How a small helical binder meets a patchy surface on a four helix bundle

The target is a bacterial four helix bundle protein, and the site on it poses a mixed chemical problem. A greasy strip, made of residues such as F25, L27, I126 and I130, runs between charged patches: acids at D73, D74, D76 and E122, and bases at R22, R30, K78 and K129. A binder has to cover the grease without burying unpaired charge, and place its own charges opposite the right partners. Here the binder is a 67-residue minibinder that uses two helices. Nobody has measured binding for any of these designs; the structures and the effects described are all output from a structure prediction model.

Target sequence: MENPNDEIRNPNQIRNSNDELRKVFDLEERTALFGERIIRLARSVPQTAITEPLVRQLVRAATSVGANYAEADDCDSKKDFRFKIGLCRRESRETKHWLRMLVAAHEASTDEARRLWQEAKELNLIFGKIRRSS
Starting binder sequence: SRRELRRRFFRLTQQVQKEVIVERIFKKYKPSPKDAEIIRMIVQEIVDEMLEEFEARLAREDDDDDD

In silico complex, binder last:
């Protein structure tokens, strides 16, 4: 799946798959699923001197998105919320970078990495808008 | 209050999500005016359900571990 739009391809999917559409709107669940997909991608990559450091960074950045969102949801103040959302935004952007590096190092991952890159891009946009509007 | 702050930000988050996702659907799918209205109604129903569930979650948290 290249991005969230692949989950919502036509009106029948929207009408008949509210549970799947809801996962896209449930940002806590969406960011958790994003992290899980990244972990599955990471497990598929052979461990070499080149790929191991990239996979480590990719997993850290991607799973931090959901972790920081959970903290934002549980915020103590406006300032705390904005700070945690800012981290979500930055980690989403950083994840895009590591996905690009992973494709350069392991081309077999290209299709799934491209789909996850699109998801990271949209998450980055969403968190950017949330922060500006908060 | 902290509960009101979290509620406000959750609503803000859902509004942003609604805007971004609906826009992507409309640009990619280019629905007829009739289908666009149906999509908006379904999306709003989902958002409303999520707001209700968020309120239930806040109520449970107050009973166990106050934030």

1. What happens with two mutations in helix 1, R to M at position 2 and K to V at position 28?
Prediction: the pair is computed to be unfavorable, so the starting design remains the best design so far. The binder's R2 forms salt bridges with the target's D74 and D76 and hydrogen bonds to the backbone of D74 and C75. M2 only packs against D76. K28 makes just a light contact with the target's N5, and V28 makes none that lasts. The likely reason is that an uncharged side chain cannot pair with this acidic patch.

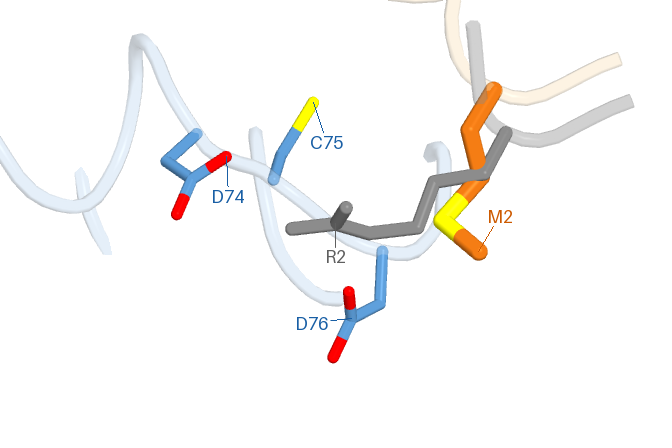
Close-up of R to M at position 2, with the old side chain gray, the new one orange, and the target's D74, C75 and D76 blue. Each close-up shows one of several predicted models, with close polar atoms joined by dashes; a bond that most other predictions lack is treated as absent in the text.

2. Do two tyrosines help, K to Y at position 28 in helix 1 and E to Y at position 53 in helix 2?
Prediction: this round is neutral, and the mutations are not carried forward. The binder's E53 has a salt bridge with the target's R22, which Y53 gives up, and neither tyrosine finds a steady partner. Meanwhile the binder's R57 gains a salt bridge with the target's E28. That new charge pair may offset the lost one, though the contacts cannot prove it.

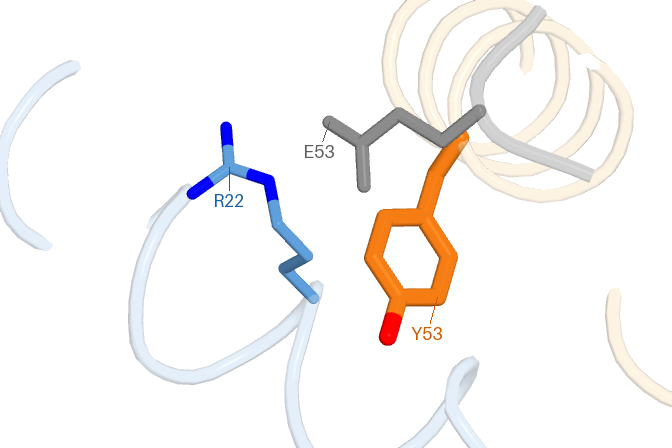
Close-up of E to Y at position 53, with the target's R22.

3. What does V to T at position 16, in the middle of helix 1, do on its own?
Prediction: T16 is predicted to impair binding, and V16 stays. V16 packs against the target's I126, K129 and I130; T16 keeps K129 and I130 but loses I126. The two side chains are similar in size, so the added polarity in a greasy spot is the probable cause.

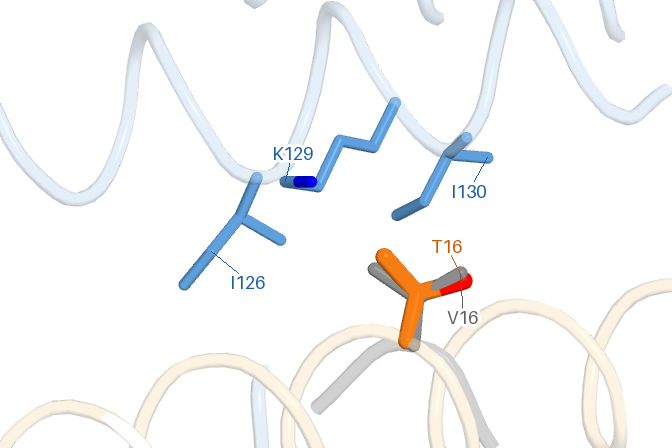
Close-up of V to T at position 16, with the target's I126, K129 and I130.

4. How does the design respond to Y to I at position 29, near the end of helix 1, together with I to K at position 42, at the start of helix 2?
Prediction: predicted affinity is higher, and both mutations enter the best design so far. Position 29 has no steady contact before or after. I42 packs against the target's I14 and R15, while K42 only grazes I14. Elsewhere, the binder's V20 gains packing on L125, but Q17 and M50 each lose a contact. These changes do not clearly explain the gain, and the round cannot say which mutation earns it.

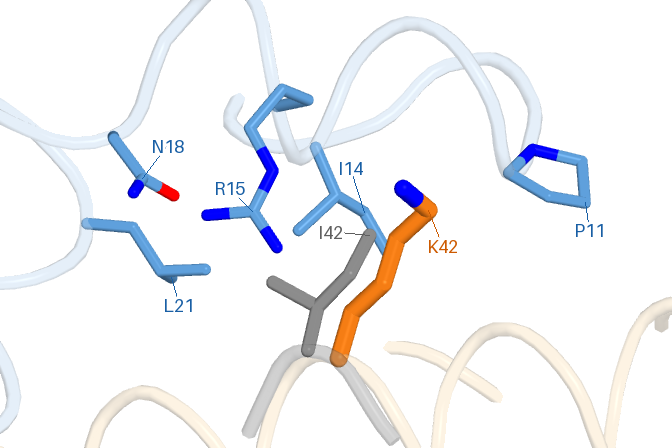
Close-up of I to K at position 42, with the target's P11, I14, R15, N18 and L21.

5. Can charge replace grease, with L to D at position 5 in helix 1 and M to K at position 50 in helix 2?
Prediction: the double mutant is less likely to bind, by the model, and is set aside. L5 packs on the target's S77 and K78, whereas D5 has only a slight contact with D76. K50 gains a salt bridge with the target's D26 but loses M50's packing on F25. The binder's R2 and R6 also lose backbone hydrogen bonds around D73 to C75. An acid added beside the target's acids probably repels them, though the two mutations are not separated.

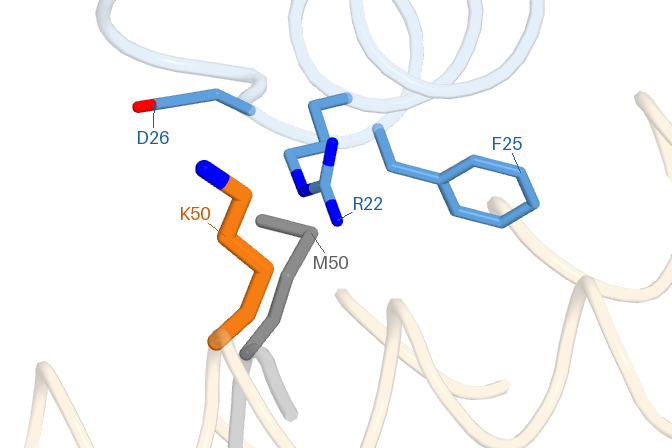
Close-up of M to K at position 50, with the target's R22, F25 and D26.

6. What follows from Q to K at position 17 in helix 1, paired with I to V at position 29?
Prediction: the change is strongly deleterious, and neither mutation is kept. Q17 packs on the target's F25, L27 and I126; K17 keeps the first two and the hydrogen bond to the backbone of F25, but loses I126. Position 29 touches nothing steadily in either form. The binder's E49 also loses its salt bridge with R22. A plausible reason is that a charged side chain sits poorly among greasy neighbors.

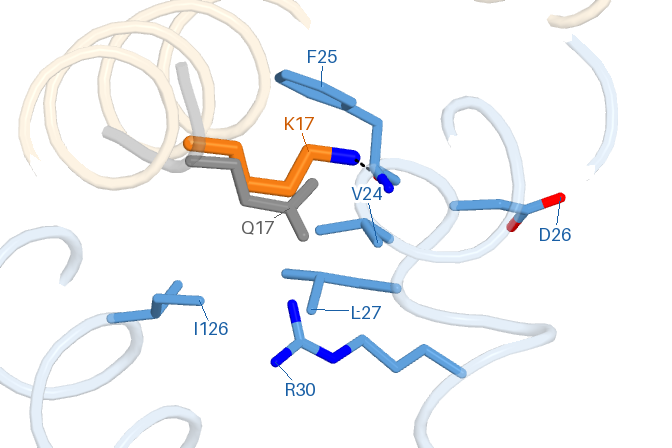
Close-up of Q to K at position 17, with the target's V24, F25, D26, L27, R30 and I126.

7. And in helix 2, K to L at position 42 with R to H at position 57?
Prediction: predicted affinity is much lower, so K42 and R57 remain. L42 loses even the light touch K42 has on the target's I14. R57 has a salt bridge with the target's D73, and H57 has no steady contact. The binder's R6 loses its own salt bridge with D73 as well. Weaker charge pairing at D73 may be the main cost, but the round does not isolate it.

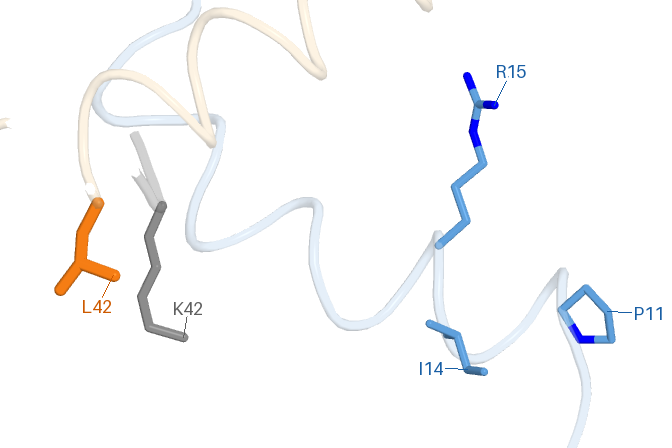
Close-up of K to L at position 42, with the target's P11, I14 and R15.

8. Is one base as good as another, when R to K at position 6 in helix 1 is joined by D to Q at position 35 in helix 2?
Prediction: the pair is expected to weaken binding, and it goes no further. R6 has salt bridges with the target's D73 and D74 and a hydrogen bond to the backbone of D73; K6 makes only faint contact with those acids. Position 35 has no steady contact either way. Arginine can form more hydrogen bonds than lysine, which may be why it suits this spot better.

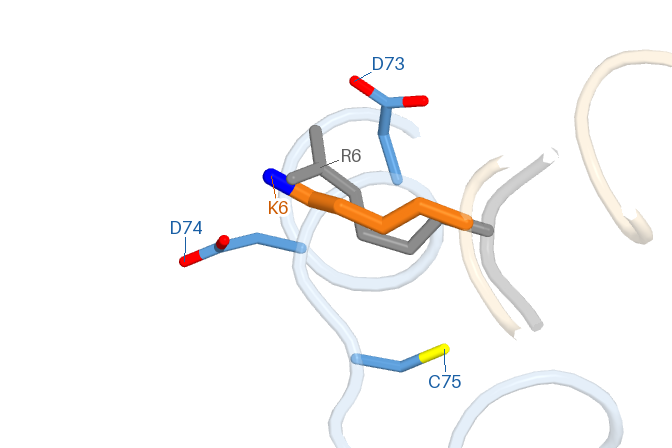
Close-up of R to K at position 6, with the target's D73, D74 and C75.

9. What if V becomes K at position 20, on the helix 1 face that meets the target's E122 to K129 stretch?
Prediction: this single mutation is computed to be unfavorable, and V20 stays. V20 packs on the target's E122, L125, I126 and K129, while K20 has only weak contact with the last three. A new salt bridge between the binder's E19 and K129 does not make up for it in the model. Placing a positive charge near the target's K129 is a likely problem.

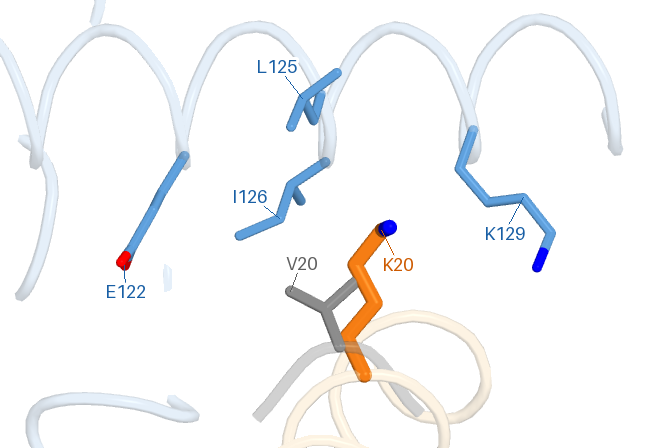
Close-up of V to K at position 20, with the target's E122, L125, I126 and K129.

10. How do R to K at position 24, in helix 1, and R to E at position 57, in helix 2, fare together?
Prediction: they are predicted to be deleterious, and the best design so far is unchanged. K24 keeps the packing and salt bridge that R24 has with the target's E122. E57, by contrast, loses R57's salt bridge with D73, and the binder's R6 loses its pairing there too. Swapping a base for an acid near D73 probably brings repulsion, so position 57 is the likelier source of the loss, without being proven.

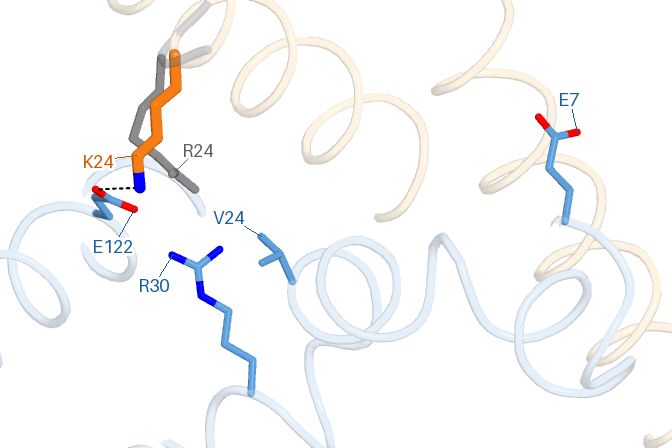
Close-up of R to K at position 24, with the target's E7, V24, R30 and E122.

11. Does I to R at position 38 in helix 2 matter?
Prediction: hardly at all; the mutation is neutral by the model and is not adopted. Neither I38 nor R38 has a steady contact with the target, which fits the lack of effect.

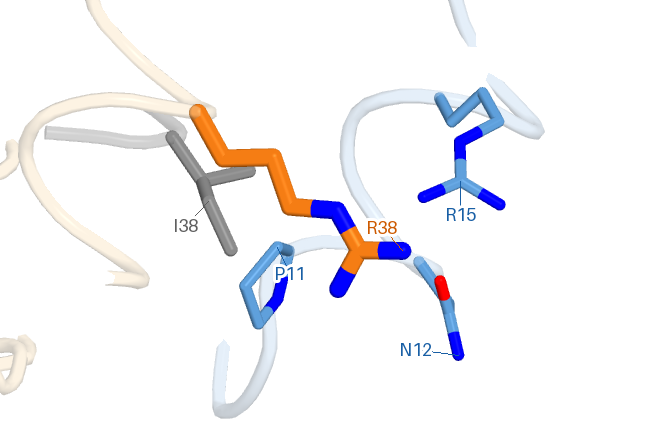
Close-up of I to R at position 38, with the target's P11, N12 and R15.

12. What does K to T at position 18 in helix 1 bring by itself?
Prediction: T18 is predicted to improve binding and joins the best design so far. K18 only brushes the target's F25, and T18 packs against it. The binder's Q17 also gains a hydrogen bond to R30, and K42 gains packing on L21. A smaller, uncharged side chain may simply be easier to place beside an aromatic ring.

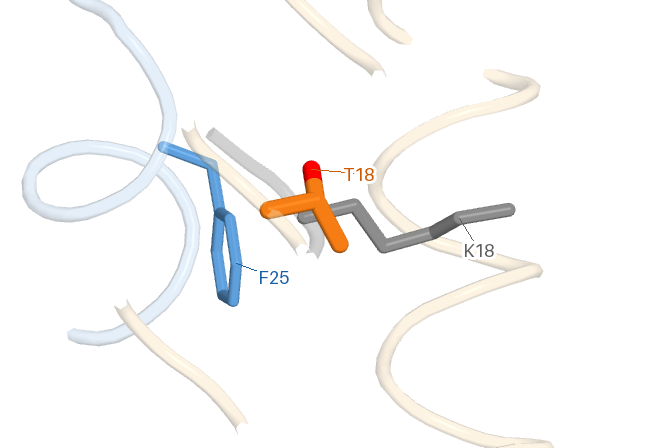
Close-up of K to T at position 18, with the target's F25.

13. Now Q to L at position 17 in helix 1, along with F to Y at position 54 in helix 2: what changes?
Prediction: the double mutant is more likely to bind, by the model, and both mutations are carried forward. L17 keeps the packing on the target's F25, L27 and I126 but gives up Q17's hydrogen bonds to R30 and the backbone of F25. F54 barely meets D73, while Y54 packs on it and hydrogen bonds to it. Grease among grease and a hydroxyl near an acid both make chemical sense, yet their shares cannot be divided.

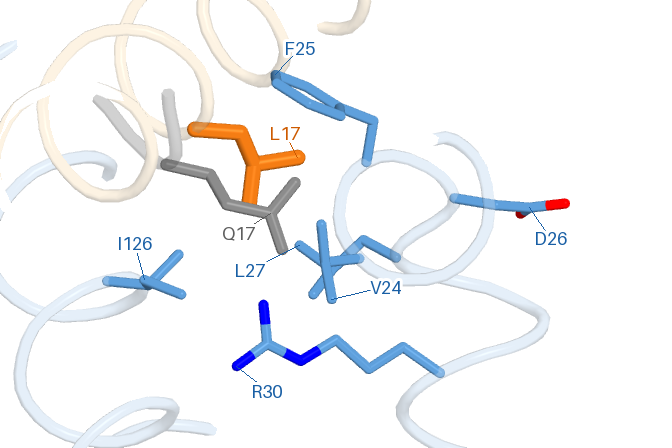
Close-up of Q to L at position 17, with the target's V24, F25, D26, L27, R30 and I126.

14. Is there room for more bulk, with V to L at position 16 in helix 1 and R to L at position 57 in helix 2?
Prediction: binding is predicted to be badly impaired, and both mutations are dropped. Before the change, V16 packs on the target's I126, K129 and I130, and R57 has salt bridges with E28 and D73. Afterward the model settles on no reliable placement, so there are no new contacts to read. Lost charge pairing at position 57 and extra size at position 16 are both possible causes.

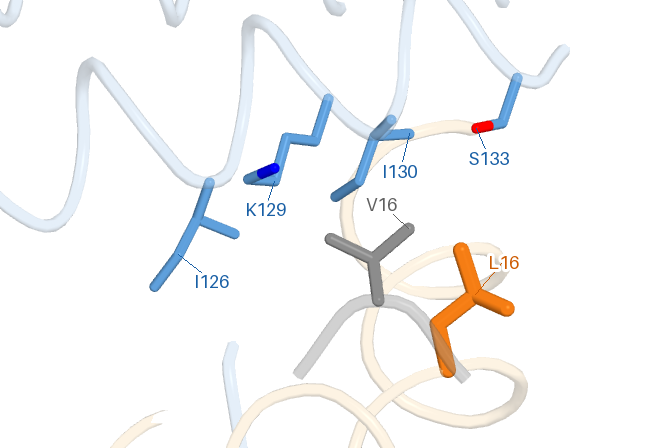
Close-up of V to L at position 16, the variant laid onto the earlier design's pose, with the target's I126, K129, I130 and S133.

15. Can a flexible side chain stand in for an aromatic one, as F to M at position 9 is tried with I to V at position 29, both in helix 1?
Prediction: the outcome is neutral, and F9 and I29 stay. F9 packs on the target's C75, K78, F81 and S134; M9 keeps K78 and F81. V29 picks up packing on P11, and the binder's L5 gains C75 and K78, while V16 loses I126. Methionine is also greasy, which may be why the swap is tolerated.

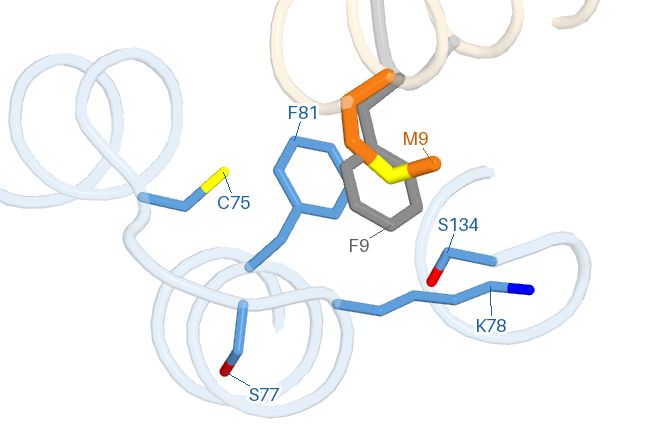
Close-up of F to M at position 9, with the target's C75, S77, K78, F81 and S134.

16. Finally in helix 1, what about L to E at position 5 with V to L at position 16?
Prediction: predicted affinity falls sharply, and neither mutation is kept. L5 packs on the target's S77, and V16 on I126, K129 and I130. The variant again has no dependable modelled pose, so its contacts cannot explain the loss. An acid at position 5, close to the target's D76, is one plausible cause.

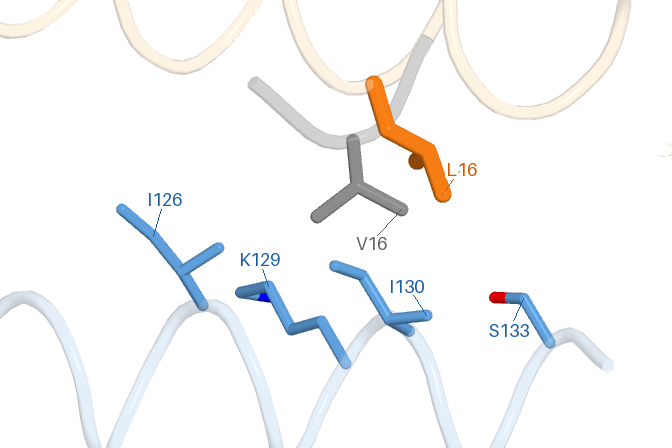
Close-up of V to L at position 16, the variant laid onto the earlier design's pose, with the target's I126, K129, I130 and S133.

The overall best is therefore the design from round 13, carrying I29, K42, T18, L17 and Y54. Its predicted affinity is far higher than that of the starting design, and its modelled interface is confident.

Final binder sequence: SRRELRRRFFRLTQQVLTEVIVERIFKKIKPSPKDAEIIRMKVQEIVDEMLEEYEARLAREDDDDDD

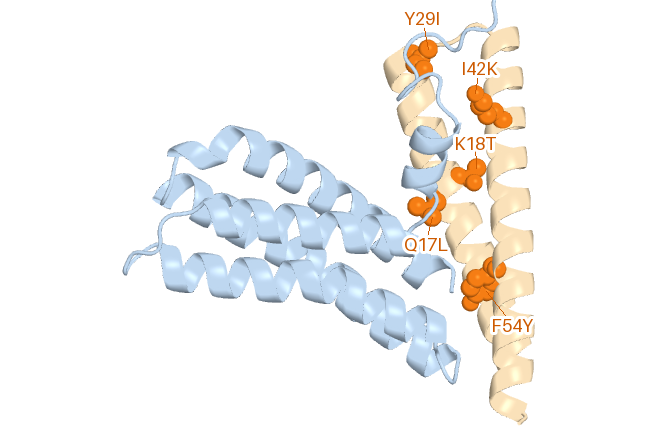
The whole final complex, target pale blue and binder pale orange, with the side chains that differ from the start shown as orange spheres.

What does this target want from a binder? The predictions favor a greasy stripe along helix 1 that faces the target's F25, L27, I126 and I130. Valine at position 16 is the best choice tried: threonine alone is worse, and leucine appears only in failing pairs. Position 20 favors valine over lysine. Position 17 appears to favor leucine and to reject lysine, though each was tested with a partner. Position 9 seems to accept either phenylalanine or methionine.

Around the target's D73, D74 and D76, the predictions favor bases. Arginine looks best at positions 2, 6 and 57, although every replacement there came alongside another mutation. Tyrosine at position 54 may add to this patch. Acids at position 5 are best avoided, again with the doubt that comes from paired changes.

Charge elsewhere needs more care. A lysine at position 50 gains a salt bridge and still belongs to a losing pair, so a new charge pair does not guarantee a better prediction. Threonine at position 18, tested alone, is favored over lysine. Position 38, which lies away from steady contact, matters little in the one change tried.